User: How can a small helical binder grip a site that mixes charged arginines, small polar groups and exposed backbone with only a little hydrophobic surface? The target is a transcriptional repressor from Bifidobacteriaceae, possibly just one domain of it.

Target sequence: MAERKGNTTSPSNTSVGSSRTTAQKTAIHNQLRQTQDFISAQELHKQLQEQGIRIGLATVYRQLNALAASGHADTLRMGGEQLFRDCAERSPEHHHHLVCEQCGKTVDIEPPEEQWFTQVAQHHGFKVRTHVIEIFGICQECAQ

Starting minibinder: NLTPEERREYRELLRMLRRLERIMDTLDEMMKMMLEIAGGNPELKEMILEAFSEMMEPLEDFQDYIQKRIEELEELRRRRRRRRRR

The two are predicted to dock like this:
Amino acid sequence: MAERKGNTTSPSNTSVGSSRTTAQKTAIHNQLRQTQDFISAQELHKQLQEQGIRIGLATVYRQLNALAASGHADTLRMGGEQLFRDCAERSPEHHHHLVCEQCGKTVDIEPPEEQWFTQVAQHHGFKVRTHVIEIFGICQECAQ
Amino acid sequence: NLTPEERREYRELLRMLRRLERIMDTLDEMMKMMLEIAGGNPELKEMILEAFSEMMEPLEDFQDYIQKRIEELEELRRRRRRRRRR
Repeated sequence: MAERKGNTTSPSNTSVGSSRTTAQKTAIHNQLRQTQDFISAQELHKQLQEQGIRIGLATVYRQLNALAASGHADTLRMGGEQLFRDCAERSPEHHHHLVCEQCGKTVDIEPPEEQWFTQVAQHHGFKVRTHVIEIFGICQECAQ
Repeated sequence: NLTPEERREYRELLRMLRRLERIMDTLDEMMKMMLEIAGGNPELKEMILEAFSEMMEPLEDFQDYIQKRIEELEELRRRRRRRRRR
């Protein structure tokens, strides 16, 4: 039952099959909500362990990617490391962030008007499905 | 109460689950050791996480299958116990 690519309706549906899996996903998601900033799987795993919640690091990583795939978490890459943040309050199609490269402080930013993205895409023969603007810098605290 | 066949299945599932979880714990500890060796190399750390995630995926799927069947048998046992008290 190693099913990662497109469950082709086989009788075995493995997306959510047990209370254990649901409890693990819930614990990871709740911890992610409490963090508010972008965080790595390793740091989230450390936080869970400090709270006495025993979930393996590989499982944390897999569940974070599942949350991102279902639109319940944002993900971005900074310095070669994948980071995650809860995004239940925002549309998954419009994610725009200002991120500190040193501490991970994240601010949601307002995008340019939607019309600009549409016009640029149309000029090149594309239809906009979603867009992400990520700005990386150094926050005031990290700069001094 | 479970039938003799159901009780045998239940015990076998619990045994398989314990063995599987030991394997998964060992792999997770190996991954942590490799991440420590990778030190401050984020690209190598991500490669390690991805490799172990791929190994864990089928194990986690099997764990879910076993756990789901265990839960079904426990629910069945619980429902049959309530009926017998009546």

Reply: It has to cover the hydrophobic surface while offering partners to the polar groups that lose their water. Here the binder's first helix lies against target G56, L57 and A58, and its second runs past target R77, Y61 and R62 toward S18 and R20. All structures and binding effects discussed here are predicted, not measured.

User: One variant changes D to Y at position 28, E to V at 50, M to D at 56 and D to S at 64. Binder D28 hydrogen-bonds to the backbone of target L57 and A58, while E50 meets target Y61, M56 target A58, and D64 target T21. What happens?

Reply: It is predicted to bind far more weakly than the start, with no reliable placement on the target. Lost hydrogen bonds or a charge beside target A58 could be responsible, but the mutations cannot be separated.

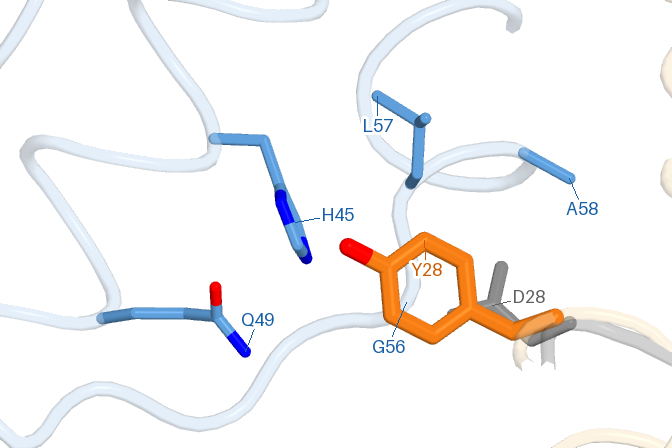
D to Y at position 28, overlaid on the earlier pose near target G56, L57 and A58, with the old side chain gray, the new one orange and target residues blue. Here and below, any dashes link polar atoms that lie close in one sampled model; only those that persist from model to model count as bonds in the text.

User: What about L to Y at position 35, S to Q at 53, E to Q at 57 and Q to L at 63? The original residues respectively touch target Q42, rest on Y61, pair with R62 and graze R20.

Reply: This variant scores far below the start in silico, and its docking is uncertain. Larger side chains at binder positions 35 and 53 may crowd the interface, though that is only an inference.

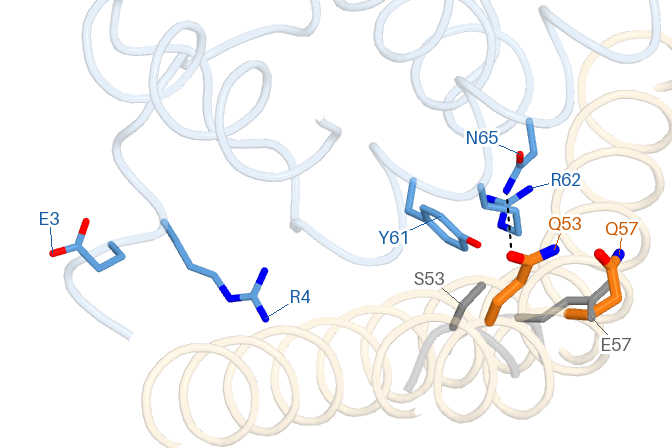
S to Q at position 53 and E to Q at 57, with target Y61 and R62.

User: Suppose we change E to K at position 57 and D to E at 64. Binder E57 forms a salt bridge with target R62, and D64 hydrogen-bonds to target T21.

Reply: Predicted binding is about the same, so the start stays. The pose shifts, binder K57 lies against target R62 despite their like charges, and E64 touches target T21 without the hydrogen bond. The salt bridge may be dispensable, unless the mutations offset each other.

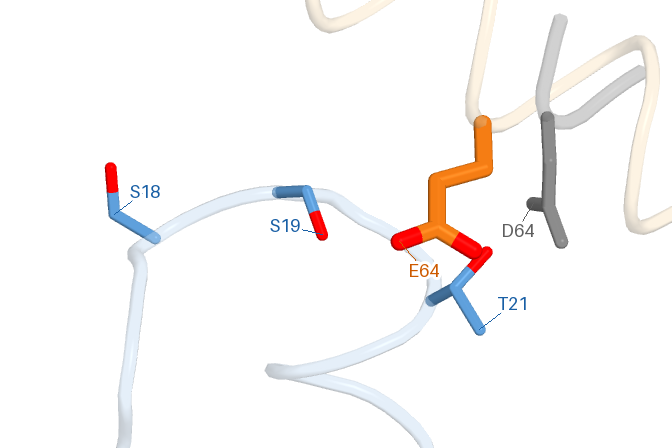
D to E at position 64, with target S18, S19 and T21.

User: And L to H at position 35, which touches target Q42, with D to T at 64, the partner of target T21?

Reply: The pair is predicted to bind worse than the start. No dependable pose emerges, so the contacts cannot explain the loss.

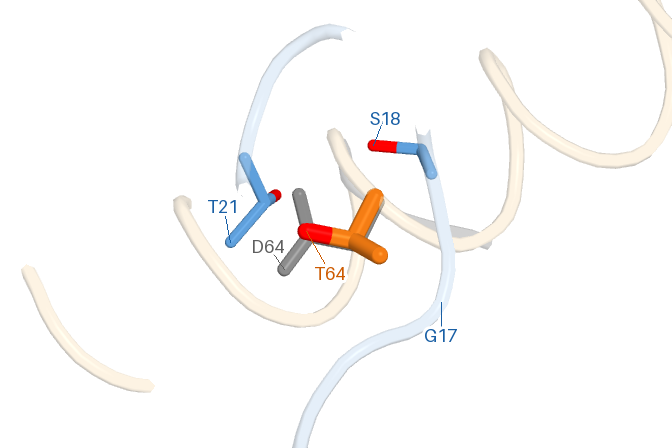
D to T at position 64, overlaid on the earlier pose near target G17, S18 and T21.

User: How does E to I at both positions 50 and 57 fare? These glutamates bond to target Y61 and R62, respectively.

Reply: It scores level with the start in silico and is not kept. In a shifted pose, binder I50 only brushes target Y61, while I57 rests on R62. Binder D64 gains a hydrogen bond to target S18, and E60 stops packing on target T59. Neither replaced glutamate appears essential.

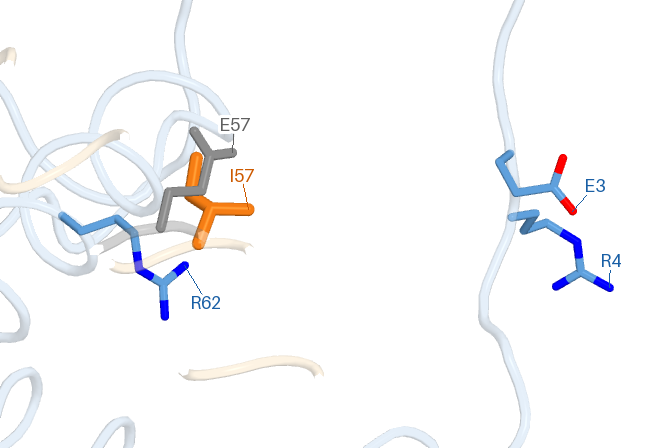
E to I at position 57, with target E3, R4 and R62.

User: Take E to S at position 21, P to N at 42, L to Q at 49 and E to D at 60. Binder E21 pairs with target R20, P42 touches target G80, L49 covers target L57 and Y61, and E60 bonds to target T59 and R62.

Reply: Modelled binding is much weaker than for the start, and no convincing complex forms. A polar group at binder position 49 may suit the hydrophobic patch poorly, and aspartate at 60 may fall short of its partners, but neither is tested alone.

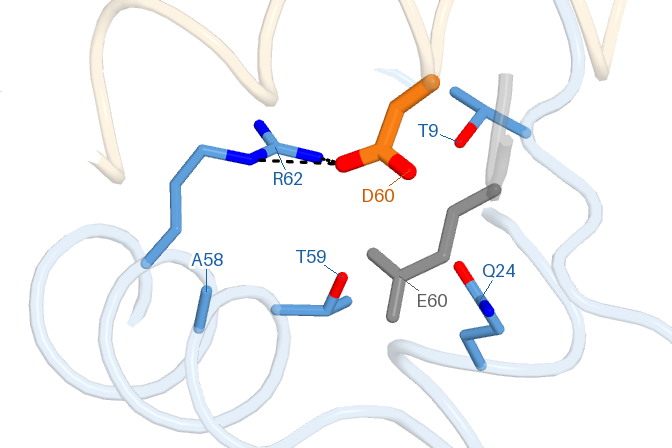
E to D at position 60, with target A58, T59 and R62.

User: What does Q to E at position 67 do? The glutamine lies against target S18 and R20.

Reply: The variant is predicted to bind more tightly and becomes the best design so far. Binder E67 keeps that packing, adding a salt bridge to target R20 and a hydrogen bond to S18. Binder Q63 also gains a hydrogen bond to target R20, while E21 loses its bridge there and D64 packs less on target T21. A carboxylate of nearly the same shape as the old amide probably complements the arginine better.

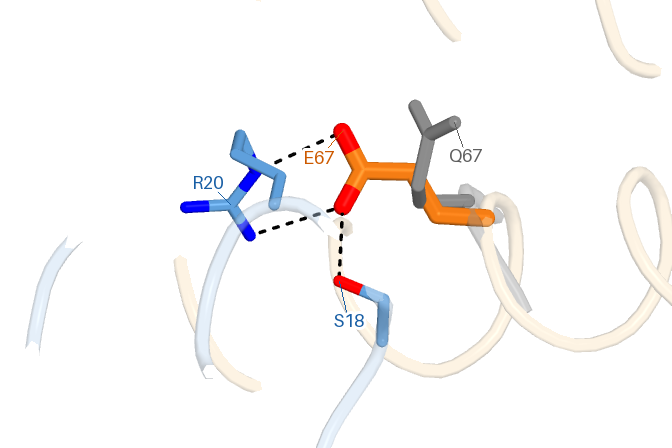
Q to E at position 67, with target S18 and R20.

User: On that design, consider M to W at position 31 and Q to Y at 63. Binder M31 covers target L57 and A58, and Q63 hydrogen-bonds to target R20.

Reply: This underperforms the best design so far by a wide margin in silico, without a trustworthy pose. Rigid rings may not fit where flexible chains did, although either mutation could be the cause.

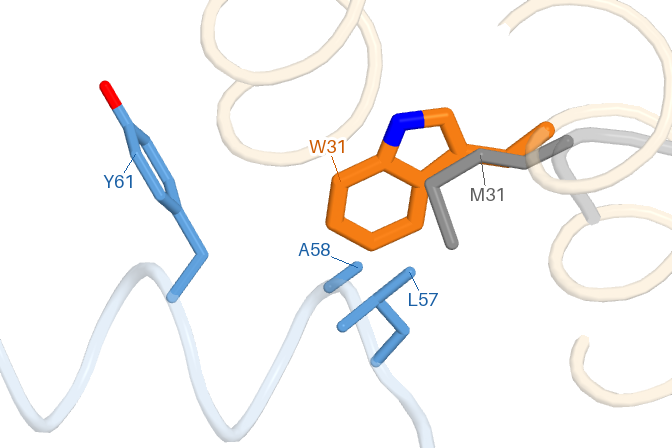
M to W at position 31, with target L57, A58 and Y61.

User: What of D to E at position 28 with E to Q at 46? Binder D28 bonds to the backbone of target L57 and A58, and E46 pairs with target R77.

Reply: Together they are predicted to bind better, and both enter the best design so far. Binder E28 retains the backbone bond to target L57 and packs on G56 and L57. Binder Q46 still touches target R77 and now hydrogen-bonds to Y61 and to the side chain and backbone of Q82. Elsewhere, binder K68 reaches target V16, and E50 loses its bond to target Y61. An amide both donates and accepts hydrogen bonds, which may repay the lost salt bridge, but the gain belongs to the pair.

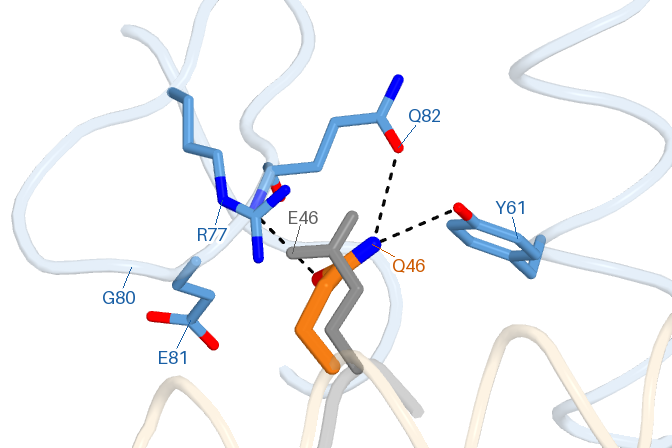
E to Q at position 46, with target Y61, R77 and Q82.

User: Next come E to Q at position 28, the partner of the target's L57 backbone, and E to R at 71, which hydrogen-bonds to target S19.

Reply: The variant is predicted to bind more weakly than the best design so far. The pose shifts, and binder Q28 bonds to target L57, A58 and T59, but R71 merely skims target G17. Binder D64, E67 and K68 also lose hydrogen bonds to the target's V16 to S18 loop. Loosening that end plausibly outweighs the new bonds.

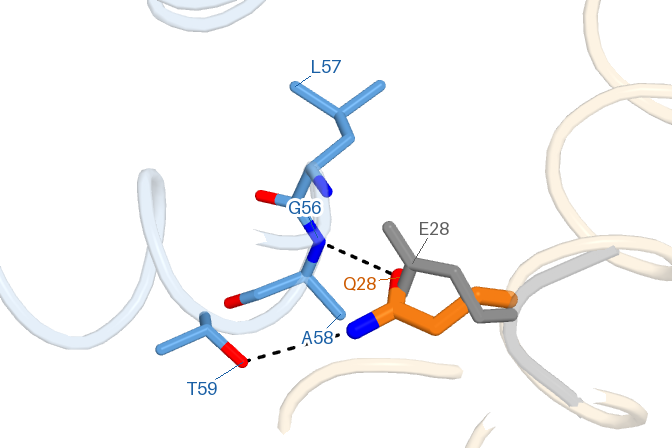
E to Q at position 28 near target G56 to T59, with the old binder overlaid on the new pose.

User: Another variant has E to T at position 28, K to F at 32, E to L at 50 and E to T at 71. The old residues respectively bond to the backbone of target L57, graze H45 and Q49, touch Y61 and bond to S19.

Reply: Its predicted binding falls far below that of the best design so far, and it docks differently. Binder F32 contacts target Q42, L57 and Y61, and T28 touches target L57 and A58. However, binder L50 has no lasting contact and T71 hardly reaches target S19. The added hydrophobic contact apparently cannot replace the polar anchors.

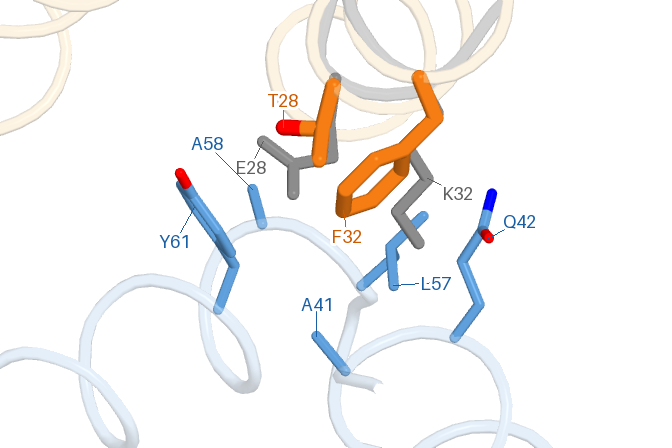
E to T at position 28 and K to F at 32 near target Q42, L57 and Y61, with the old binder overlaid on the new pose.

User: How about E to Y at position 57 and Q to R at 63, giving up a salt bridge to target R62 and a hydrogen bond to target R20?

Reply: It underperforms the best design so far in silico. Binder Y57 rests on target R62, and R63 brings positive charge close to target R20. Binder E21 regains its bridge to target R20, but K68 stops packing on target V16 and G17. Since position 57 has tolerated other residues, repulsion at 63 is the likelier cause, though unproven.

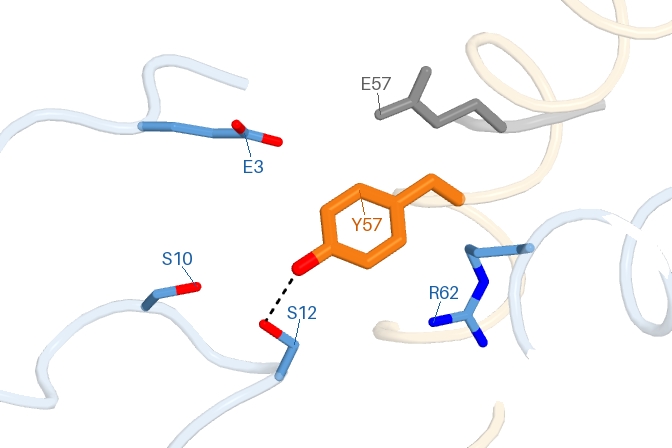
E to Y at position 57, with target S10, S12 and R62.

User: Consider L to I at position 49, S to A at 53, M to I at 56 and D to E at 64. Binder L49 covers target L57 and Y61, S53 touches target Y61, M56 touches target A58, and D64 bonds to target S18 and T21.

Reply: This variant outperforms the best design so far in silico and replaces it. Binder I49 extends its packing to target Q42, A53 and I56 both reach target R62, and E64 touches target G17 and T21 while bonding to the S18 backbone. Binder E57 loses its salt bridge, and Q46 and E60 shed packing on target R77 and R62, respectively. Compact nonpolar side chains may fit the central patch more closely, but no mutation can be credited individually.

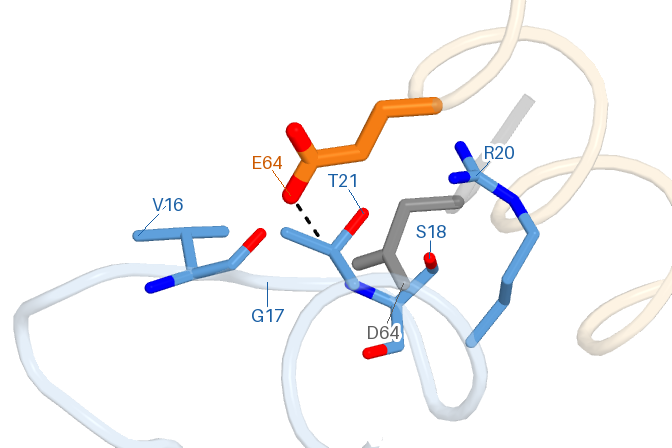
D to E at position 64, with target G17, S18 and T21.

User: What follows from E to S at position 57 alone, where the glutamate now just rests on target R62?

Reply: Predicted binding hardly changes, and the mutation is not kept. Binder S57 hydrogen-bonds to target R62, and binder D61 gains a salt bridge to it. A neighbor can apparently supply the charge.

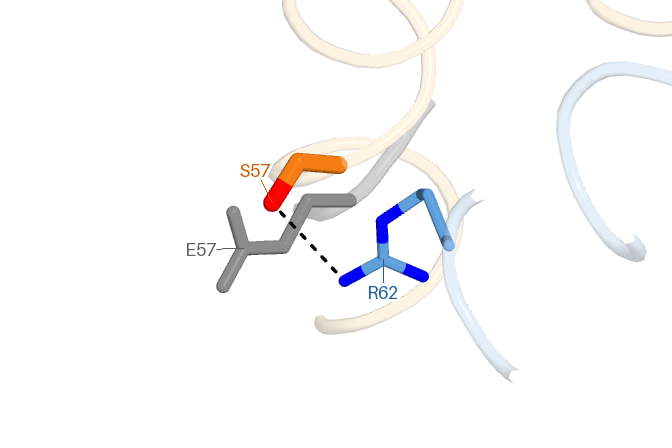
E to S at position 57, with target R62.

User: And I to A at position 37 with Y to W at 65? Neither makes consistent contact with the target.

Reply: The computed outcome is essentially a tie, so the best design so far stands. The new side chains also stay clear of the target, which probably explains it.

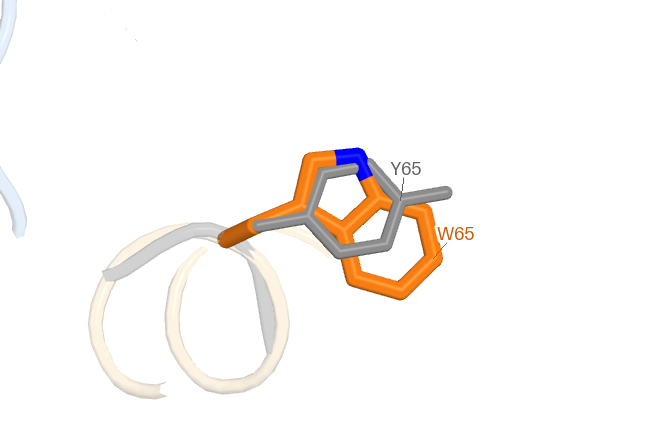
Y to W at position 65, with the old binder overlaid on the new pose and no target residue close enough to draw.

User: What about E to V at position 60? The glutamate hydrogen-bonds to target T59 and forms a salt bridge with R62.

Reply: It is predicted to bind worse than the best design so far. Binder V60 touches target R62 but can make neither bond, and K68 loses its backbone bond to target V16. This isolated mutation suggests that the carboxylate matters here.

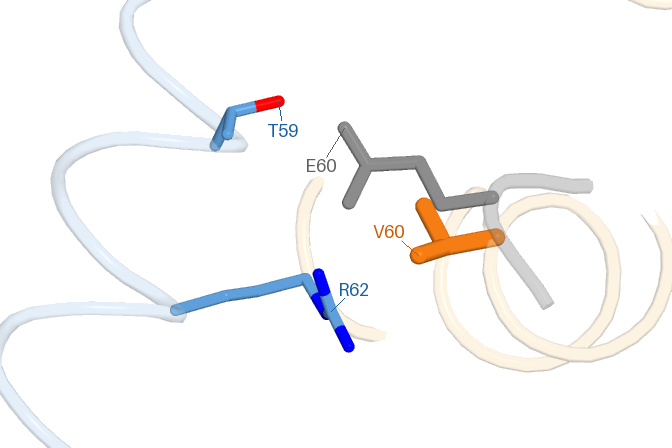
E to V at position 60, with target T59 and R62.

User: Which design comes out best overall?

Reply: The one carrying E28, Q46, I49, A53, I56, E64 and E67. It is predicted to bind far better than the start, with a confidently modelled interface.

Final sequence: NLTPEERREYRELLRMLRRLERIMDTLEEMMKMMLEIAGGNPELKQMIIEAFAEMIEPLEDFQEYIEKRIEELEELRRRRRRRRRR

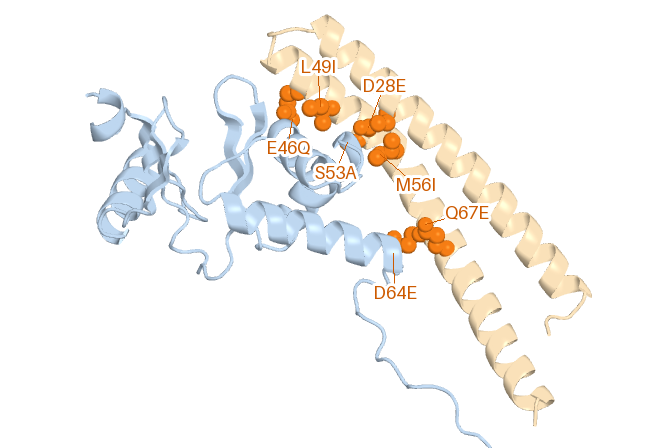
The final complex, with the target pale blue, the binder pale orange and side chains that differ from the start as orange spheres.

User: So what does this target want from a binder?

Reply: The predictions favor a compact nonpolar center, with binder M31, I49, A53 and I56 covering target L57, A58 and Y61, surrounded by well-placed polar groups. The clearest evidence is for glutamate at binder position 67, facing target S18 and R20, and at 60, facing target T59 and R62. Support from combined mutations goes to binder E28 at the target's L57 backbone, Q46 at target Y61 and Q82, and E64 and E71 along the target's S18 and S19. Binder position 57 is permissive.

The predictions disfavor removing the carboxylate at binder position 60. More tentatively, they advise against arginine at 63 or 71, large aromatics at 28, 31 or 32, and polar or charged replacements at 49 or 56.